# A nanobody against a TetR/AcrR family regulator

The target is a TetR/AcrR family transcriptional regulator from Rhodobacterales: MSEAKNTGSGLSTRHRILNAAETLARTLGPANISLDAVAAAAGVSKGGLLYHFPSKARLLEGVVENHLKNLDISLKKQENSGQKNAVIISYLQHFLDEQDRNTHPPSGLLAALAENPQMLTPVREHTAVFLQRIRSNASDPDLATLAYLAVDGLRSAELLGTQVLGAAERRELIKRAMRCLADQPDRPPAVPPR

The starting nanobody, numbered sequentially along its chain, is: QVQLQESGGGLVQAGGSLRLSCAASGSTDNIDFMGWYRQAPGKEREFVAGINSNGIKLYADSVKGRFTISRDNAKNTVYLQMNSLKPEDTAVYYCAVLLKPGSLFPFSLFDGKFYWGQGTQVTVSS

Predicted complex (target, then binder):
Amino acid sequence: MSEAKNTGSGLSTRHRILNAAETLARTLGPANISLDAVAAAAGVSKGGLLYHFPSKARLLEGVVENHLKNLDISLKKQENSGQKNAVIISYLQHFLDEQDRNTHPPSGLLAALAENPQMLTPVREHTAVFLQRIRSNASDPDLATLAYLAVDGLRSAELLGTQVLGAAERRELIKRAMRCLADQPDRPPAVPPR
Amino acid sequence: QVQLQESGGGLVQAGGSLRLSCAASGSTDNIDFMGWYRQAPGKEREFVAGINSNGIKLYADSVKGRFTISRDNAKNTVYLQMNSLKPEDTAVYYCAVLLKPGSLFPFSLFDGKFYWGQGTQVTVSS
Repeated sequence: MSEAKNTGSGLSTRHRILNAAETLARTLGPANISLDAVAAAAGVSKGGLLYHFPSKARLLEGVVENHLKNLDISLKKQENSGQKNAVIISYLQHFLDEQDRNTHPPSGLLAALAENPQMLTPVREHTAVFLQRIRSNASDPDLATLAYLAVDGLRSAELLGTQVLGAAERRELIKRAMRCLADQPDRPPAVPPR
Repeated sequence: QVQLQESGGGLVQAGGSLRLSCAASGSTDNIDFMGWYRQAPGKEREFVAGINSNGIKLYADSVKGRFTISRDNAKNTVYLQMNSLKPEDTAVYYCAVLLKPGSLFPFSLFDGKFYWGQGTQVTVSS
């Protein structure tokens, strides 16, 4: 069965399924995804879909996981290998680059999370690894952590509809954080000359 | 930041065909999904068909087998070939574009602002 011609044949079967599920979630809302609709859009049988993703919950978890992998790839494109603070600065710059993309949570996202809390597992795992990477690369790990939490707070406020800062204020706050990170004092000399 | 130019609407007899097109211009590098929604008088806007940047095609059940979505990525243009038209297909058809999801926040993949065209009238007479 094939309702959709798969002309972008560079994707594996697993990735075609994830891409179809992502597209359905973004166009019709995550609550309106059915396994049958995803299988049809991906050009696979229901059995083929279930081989890769045994349930809607596992499929949604996979979509989130795939997005987080793409996030990691995108951040690494902006990093300067080996430089102190490159990871946190790349993250802050990415926020600035994407801030003007008018991002609003889709209808039903919180309900979908309540029904499928396992969607948060890959988020937690990614966050732990990513924050560890930020801290190990930073001149001042606690300052870099504060900068990370500032972005996280700004994004969470958007998700919850509690944001009170305007776009210009958010931009200037993050630019200020970038300047603070760039202006970190050098470590004291190990041994002063006699 | 994305501007949409629609064309191809009009009046057609039942059983006839029309081809809609929509060209996107402006900040087009991050376009992912391109498609069509429609709104009949007194009804809610509803999804018709669309295609993403990887070639995944979606169709509403009411149009499957009759409508065909296609896309020219070089021209940032989406096409809707509408065959076997019925009076029930009468509506204003809106081009819709969705950018690639923001990458920073884990759930932004479910987020998206549609850019909408001005709409083109399709009228199918019995």

All structures and effects described here are computed, and none has been confirmed by experiment.

## CDR2 and CDR3

Leu58Glu + Leu98Tyr is predicted to impair binding severely, so the starting design remains the parent, the best design so far. In the parent, the binder's Leu58 in CDR2 rests against target Thr23 and Leu24, while its Leu98 in CDR3 lies along target Arg26. The variant cannot be placed reliably on the target. Burying a charge beside a leucine could be costly, but so could crowding the arginine with a ring.

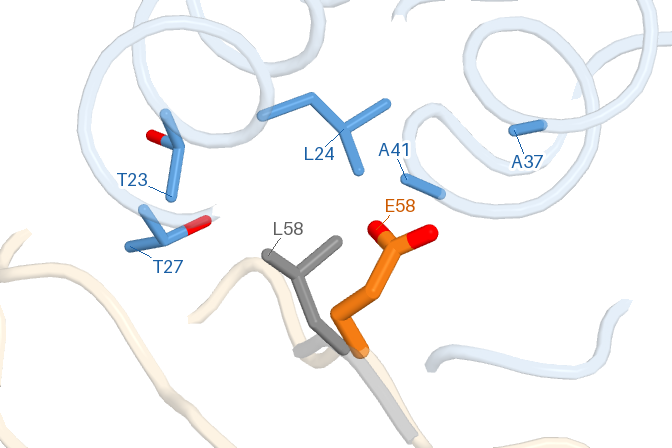
Leu58Glu laid onto the parent's pose near target Thr23, Leu24 and Thr27, with the old side chain gray, the new one orange and target residues blue. In every panel, a dashed line is a polar contact in that particular model; some don't hold up in repeat predictions, and the text doesn't count them.

The calculation favors Asn54Glu + Gly102Asp, which becomes the parent. The binder's Asn54 hydrogen-bonds to target Asn19; the longer glutamate stays against that residue and bonds to target His15 instead. In CDR3, Asp102 gives the binder a salt bridge to target Arg101 that glycine cannot make, although it also approaches the like-charged target Glu98. Either new polar contact could account for the gain.

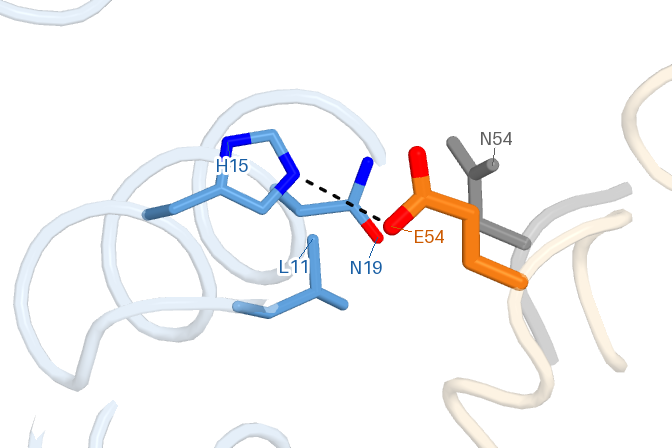
Asn54Glu with target Leu11, His15 and Asn19.

Asn52Pro + Leu109Asn is strongly disfavored by the calculation and is discarded. The binder's Asn52 hydrogen-bonds to target Asn19 and Thr23, which a proline side chain cannot do. Its Leu109 lies against target Glu22, Arg26, Val63 and His67, where asparagine would offer less nonpolar surface. With no dependable pose for the variant, these remain only possible explanations.

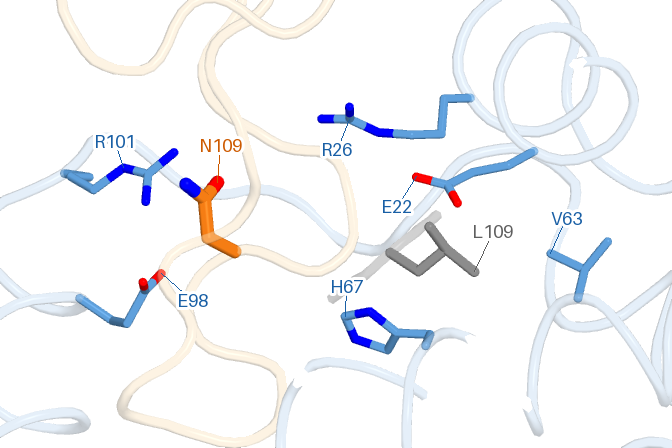
Leu109Asn laid onto the parent's pose near target Glu22, Arg26, Val63 and His67.

Ile56Thr + Phe105Asp leaves predicted binding about the same, and the parent stays. At binder position 56, threonine keeps isoleucine's contact with target Ala20, gives up Ala41 and adds a hydrogen bond to Asn19. The binder's Phe105 leans on target Arg155, whereas aspartate hardly reaches it, despite the opposite charge. New hydrogen bonds from the binder's Ser103 may offset the lost packing.

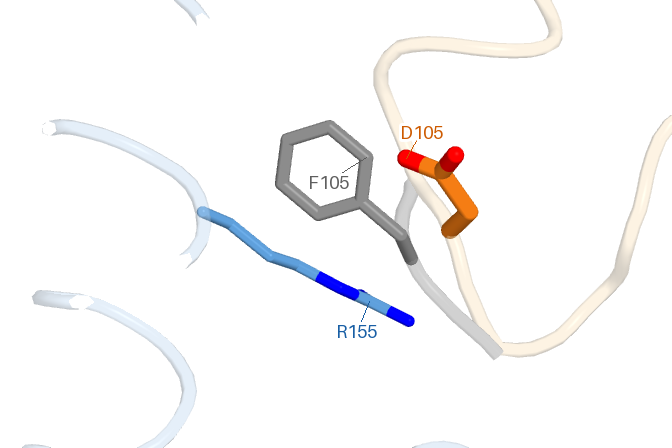
Phe105Asp beside target Arg155.

## CDR1 and CDR3

Asp32Glu + Leu104Ala also makes no appreciable difference to the calculation and is not kept. Either acid at binder position 32, in CDR1, forms a salt bridge with target Arg26. Shortening the binder's Leu104 loses target Leu71 and Leu75, but alanine still touches Tyr91 and His94, and its backbone bonds to Glu98. Reaching those target leucines seems to be optional.

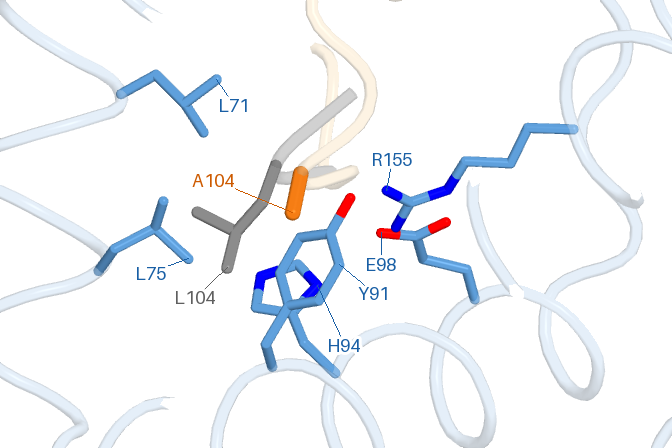
Leu104Ala with target Leu71, Leu75, Tyr91, His94 and Glu98.

Phe33Ile + Asp111Tyr is predicted to improve binding and becomes the new parent. The binder's Ile33 retains phenylalanine's contact with target Thr23 but loses Thr27. The larger change is at binder position 111, where aspartate only grazes a target loop. Tyrosine spreads across that loop's Thr103, His104, Pro105 and Pro106 and reaches target Leu109. Aromatic rings pack well against prolines, making this the likelier source of the gain, though the mutations arrive together.

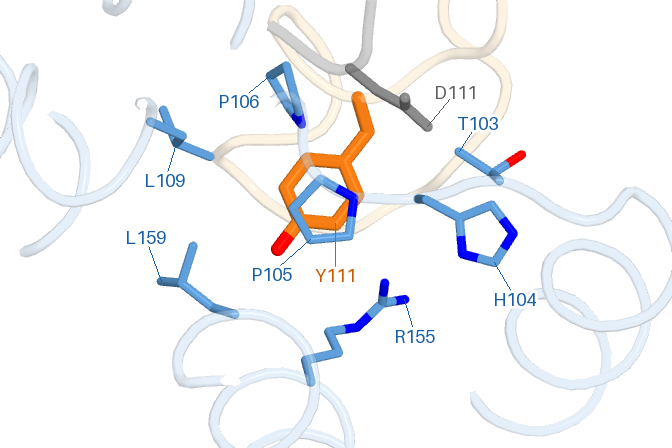
Asp111Tyr with target Thr103, His104, Pro105, Pro106 and Leu109.

With Asp102Gly + Leu104Tyr, predicted binding is essentially unchanged, so the parent is retained. Glycine at binder position 102 gives up the salt bridge to target Arg101 and has no lasting contact. Tyrosine at 104 keeps leucine's contact with target His94 but not Leu75. The salt bridge therefore looks dispensable here, unless a new backbone bond to target His67 compensates.

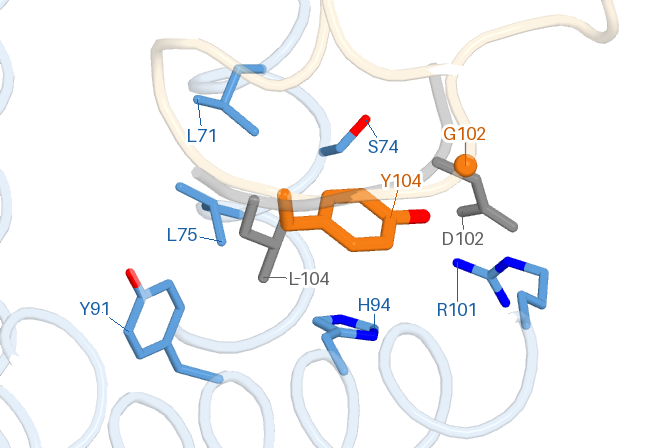
Leu104Tyr + Asp102Gly with target Leu75, Tyr91, His94 and Arg101.

## CDR2 and the later part of CDR3

The calculation is indifferent to Leu58Val + Lys113Tyr, and neither mutation is carried forward. The binder's Val58 still covers target Thr23 and Leu24, losing only Thr27, so a smaller nonpolar residue appears acceptable. Its Tyr113 meets target Arg101 and Thr103, where lysine has no stable partner. Added contact does not always bring a net gain.

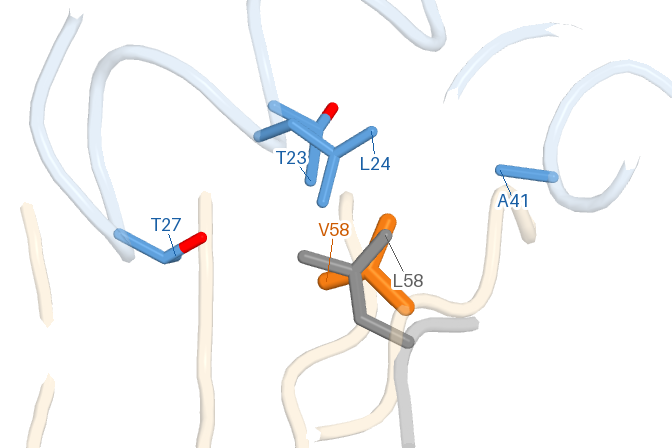
Leu58Val with target Thr23, Leu24, Thr27 and Ala41.

Glu54Ser + Phe110Leu is predicted to impair binding and is dropped. Serine at binder position 54 loses glutamate's hydrogen bond to target Asn19. The binder's Phe110 occupies a hydrophobic pocket formed by target Pro30, Val64, Pro106, Leu109 and Met119, whereas leucine reaches only Ala25 and Pro106. An underfilled pocket is a plausible cause, and the missing bond may add to it.

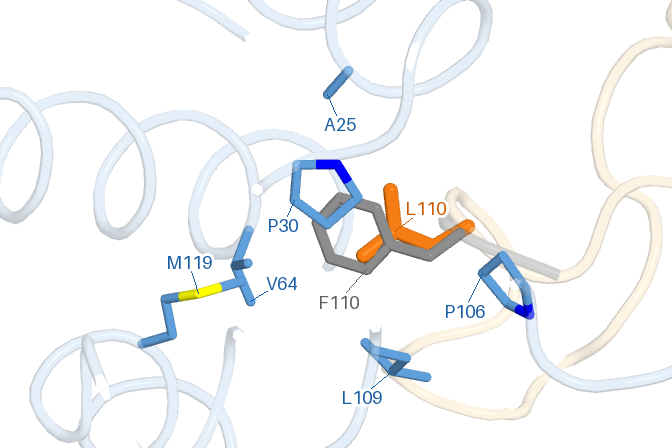
Phe110Leu among target Ala25, Pro30, Val64, Pro106, Leu109 and Met119.

## Along the CDR3 loop

The calculation disfavors Leu98Phe + Leu104Ile, leaving the parent in place. Phenylalanine at binder position 98 largely loses leucine's contact with target Arg26. Isoleucine at 104 preserves contact with target Leu75 and His94 and adds Tyr91. Since position 104 has accepted both alanine and tyrosine, suspicion falls on the loss of Leu98.

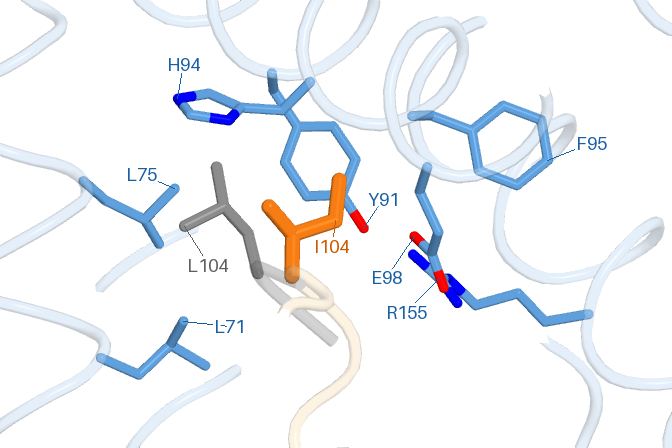
Leu104Ile with target Leu71, Leu75, Tyr91 and His94.

Leu99Tyr + Tyr111Pro is likewise predicted to impair binding and is set aside. Binder position 99 bonds to target Arg26 through its backbone, and the bond survives the substitution. Proline at 111, however, keeps none of tyrosine's hold on the target loop from Thr103 to Pro106, and the binder shifts its pose. Losing the ring, or constraining the backbone, probably explains the decline.

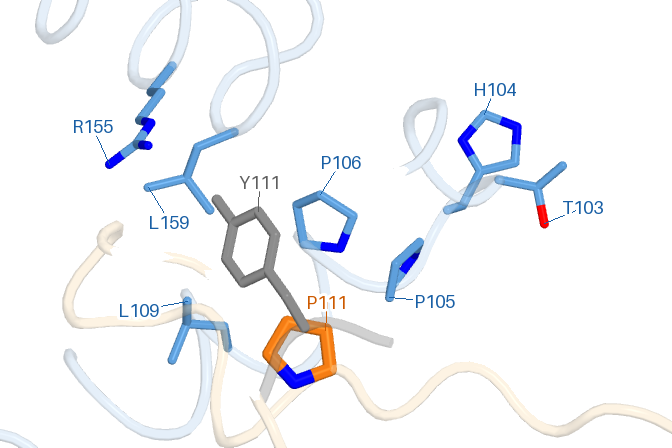
Tyr111Pro beside target Thr103, His104, Pro105 and Pro106.

Asp102Ser + Leu109Trp is disfavored by the calculation and goes no further. The binder's Ser102 replaces the salt bridge to target Arg101 with a hydrogen bond. Its Trp109 adds target Ala25 and Val63 to leucine's contacts, but the neighboring Phe110 loses target Val64. Because position 102 has tolerated glycine, the bulky tryptophan may be the problem, perhaps by disturbing how Phe110 sits.

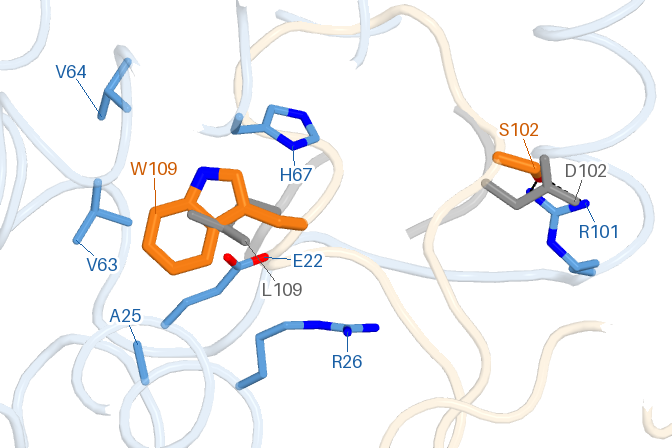
Leu109Trp + Asp102Ser with target Ala25, Arg26, Val63, Val64, His67 and Arg101.

For Phe105Ile + Phe107Val, the prediction is impaired binding, and the parent stands. The binder's Ile105 keeps target Arg155 and adds Tyr91 and His94. Its Phe107, though, nestles against target Leu113, Leu120 and Val123, and valine loses that whole patch. Position 105 has already accepted aspartate, so the lost hydrophobic packing at 107 is the more convincing explanation.

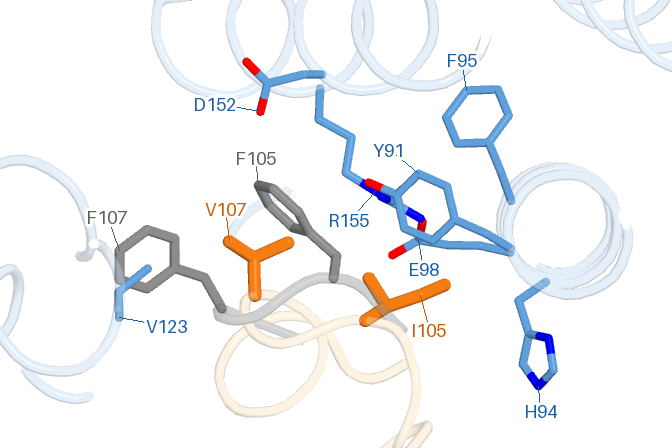
Phe105Ile + Phe107Val with target Tyr91, His94, Val123 and Arg155.

## Contacts with target Asn19, Arg26 and His94

Glu54Thr + Leu104Thr has little effect on predicted binding and is not adopted. The binder's Thr54 preserves glutamate's hydrogen bond to target Asn19, suggesting that the charge is not essential there. Its Thr104 stays against target His94 while letting go of Leu75, another sign that this position is permissive.

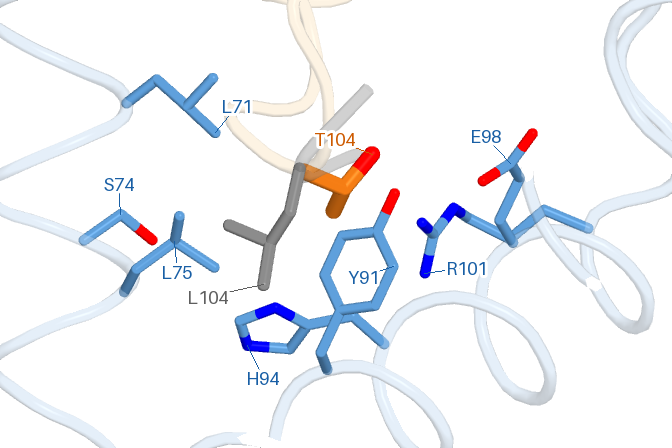
Leu104Thr with target Leu71, Leu75, Tyr91 and His94.

Leu98Gly + Ser103Asp is predicted to impair binding, so the parent is unchanged. Glycine removes the binder side chain that lies along target Arg26. The binder's Ser103 hydrogen-bonds to target Glu98, whereas aspartate puts a negative charge beside that acid. It does gain a salt bridge to target Arg155, but this apparently cannot make up for the repulsion, the missing leucine, or both.

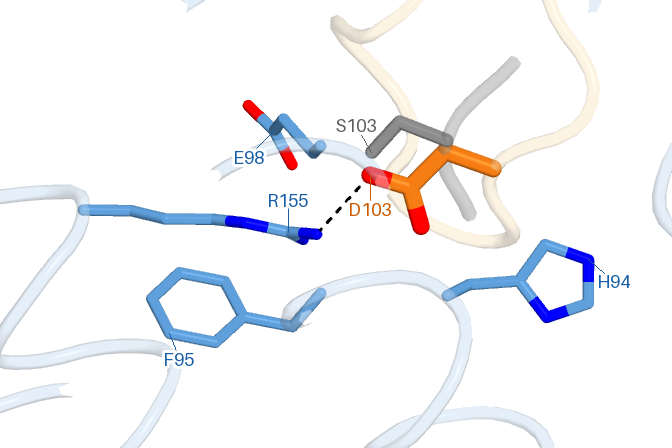
Ser103Asp with target His94, Glu98 and Arg155.

Pro101Ser + Leu109Gly is favored by the calculation and takes over as parent. Both binder positions give up packing against target Arg26. Gly109 also loses target Glu22, but its backbone now bonds to target His67. Nearby, the binder's Phe110 gains target Val63, and the backbone of its Tyr111 bonds to target Arg26. A more flexible, less crowded loop may let these aromatic residues settle better, though neither mutation can be credited alone.

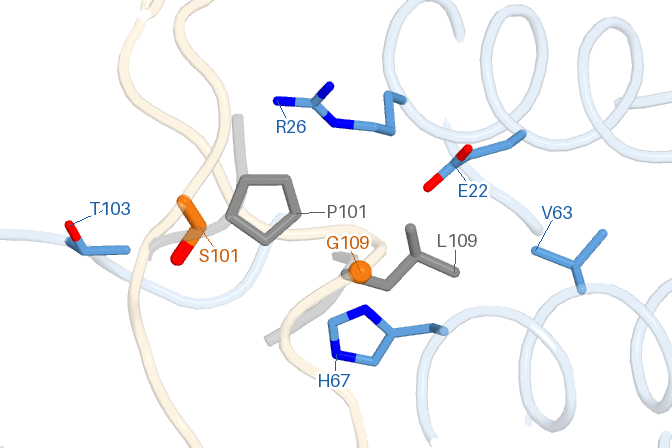
Leu109Gly + Pro101Ser with target Glu22, Arg26, Val63, His67 and Thr103.

## The target loop from Thr103 to Pro106

Glu54Arg + Tyr111Asp is predicted to impair binding greatly and is rejected. The binder's Arg54 still touches target Asn19 but lacks glutamate's hydrogen bonds to it and to His15. Aspartate at 111 loses both the target loop and the backbone bond to target Arg26, and the binder's bonds to target His67 disappear too. Earlier designs managed with Asp111, so the present loop may depend more on tyrosine, or Arg54 may contribute substantially.

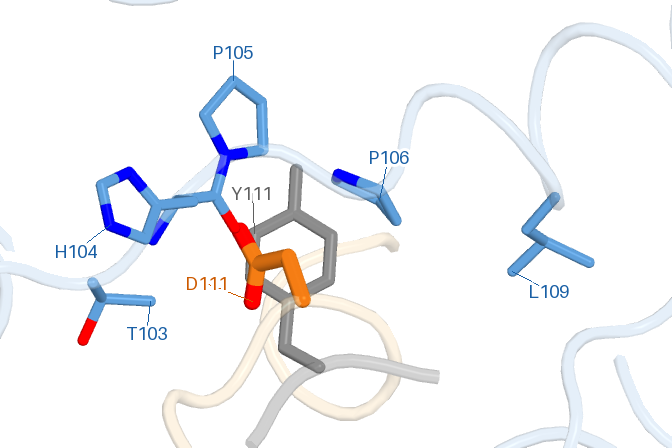
Tyr111Asp beside target Thr103, His104, Pro105 and Pro106.

The calculation heavily disfavors Asp32Ala + Tyr111His, and the parent is kept. Alanine removes the binder's salt bridge to target Arg26. Histidine at 111 still meets target Pro105 and Pro106, but loses Thr103, His104 and the backbone bond to Arg26. The smaller ring looks an incomplete substitute, and weakening the hold on Arg26 from both CDR1 and CDR3 may explain the size of the drop.

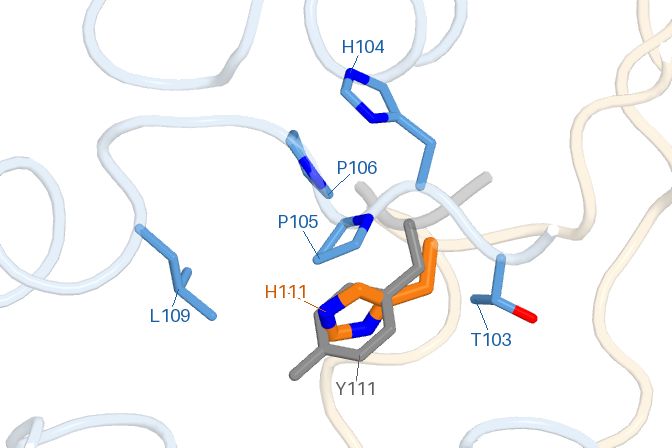
Tyr111His beside target Thr103, His104, Pro105 and Pro106.

## What the target wants from a binder

The best design carries Phe33Ile + Asn54Glu + Pro101Ser + Gly102Asp + Leu109Gly + Asp111Tyr. It has a confidently modelled interface and is predicted to bind far better than the start.

Its sequence is: QVQLQESGGGLVQAGGSLRLSCAASGSTDNIDIMGWYRQAPGKEREFVAGINSEGIKLYADSVKGRFTISRDNAKNTVYLQMNSLKPEDTAVYYCAVLLKSDSLFPFSGFYGKFYWGQGTQVTVSS

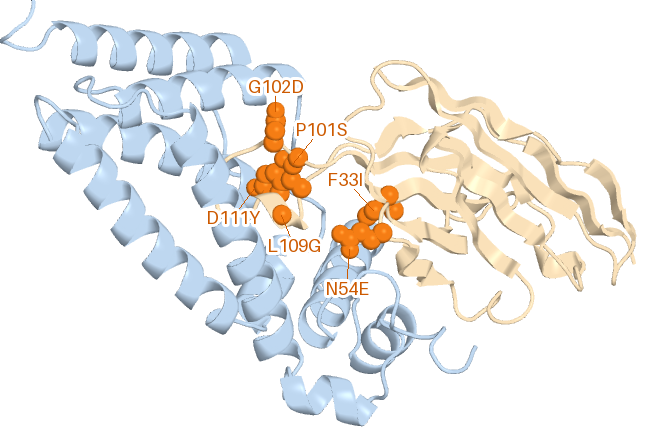
The final complex, with the target pale blue, the binder pale orange and side chains that differ from the start as orange spheres.

The predictions favor large aromatic side chains at three CDR3 positions: Phe107 against target Leu113, Leu120 and Val123; Phe110 in the pocket around target Val64 and Met119; and Tyr111 across the target's proline-rich loop. Between them, they favor Gly109, introduced together with Ser101.

They also favor surrounding target Arg26 with an acid at binder position 32, leucine at 98 and backbone bonds from 99 and 111. The binder's Ser103 suits target Glu98. In CDR2, the preferred pattern is hydrogen bonding to target Asn19 from Asn52 and from glutamate or threonine at 54, with a nonpolar residue at 58. Binder positions 56, 102, 104, 105 and 113 appear more forgiving.

Since every mutation comes paired with another, the cautions are inferences. The calculations argue against shrinking the three aromatic anchors, replacing Leu98, removing the acid at 32, putting tryptophan at 109 or placing aspartate at 103. Proline at 52, arginine at 54 and glutamate at 58 each appear only in strongly disfavored variants.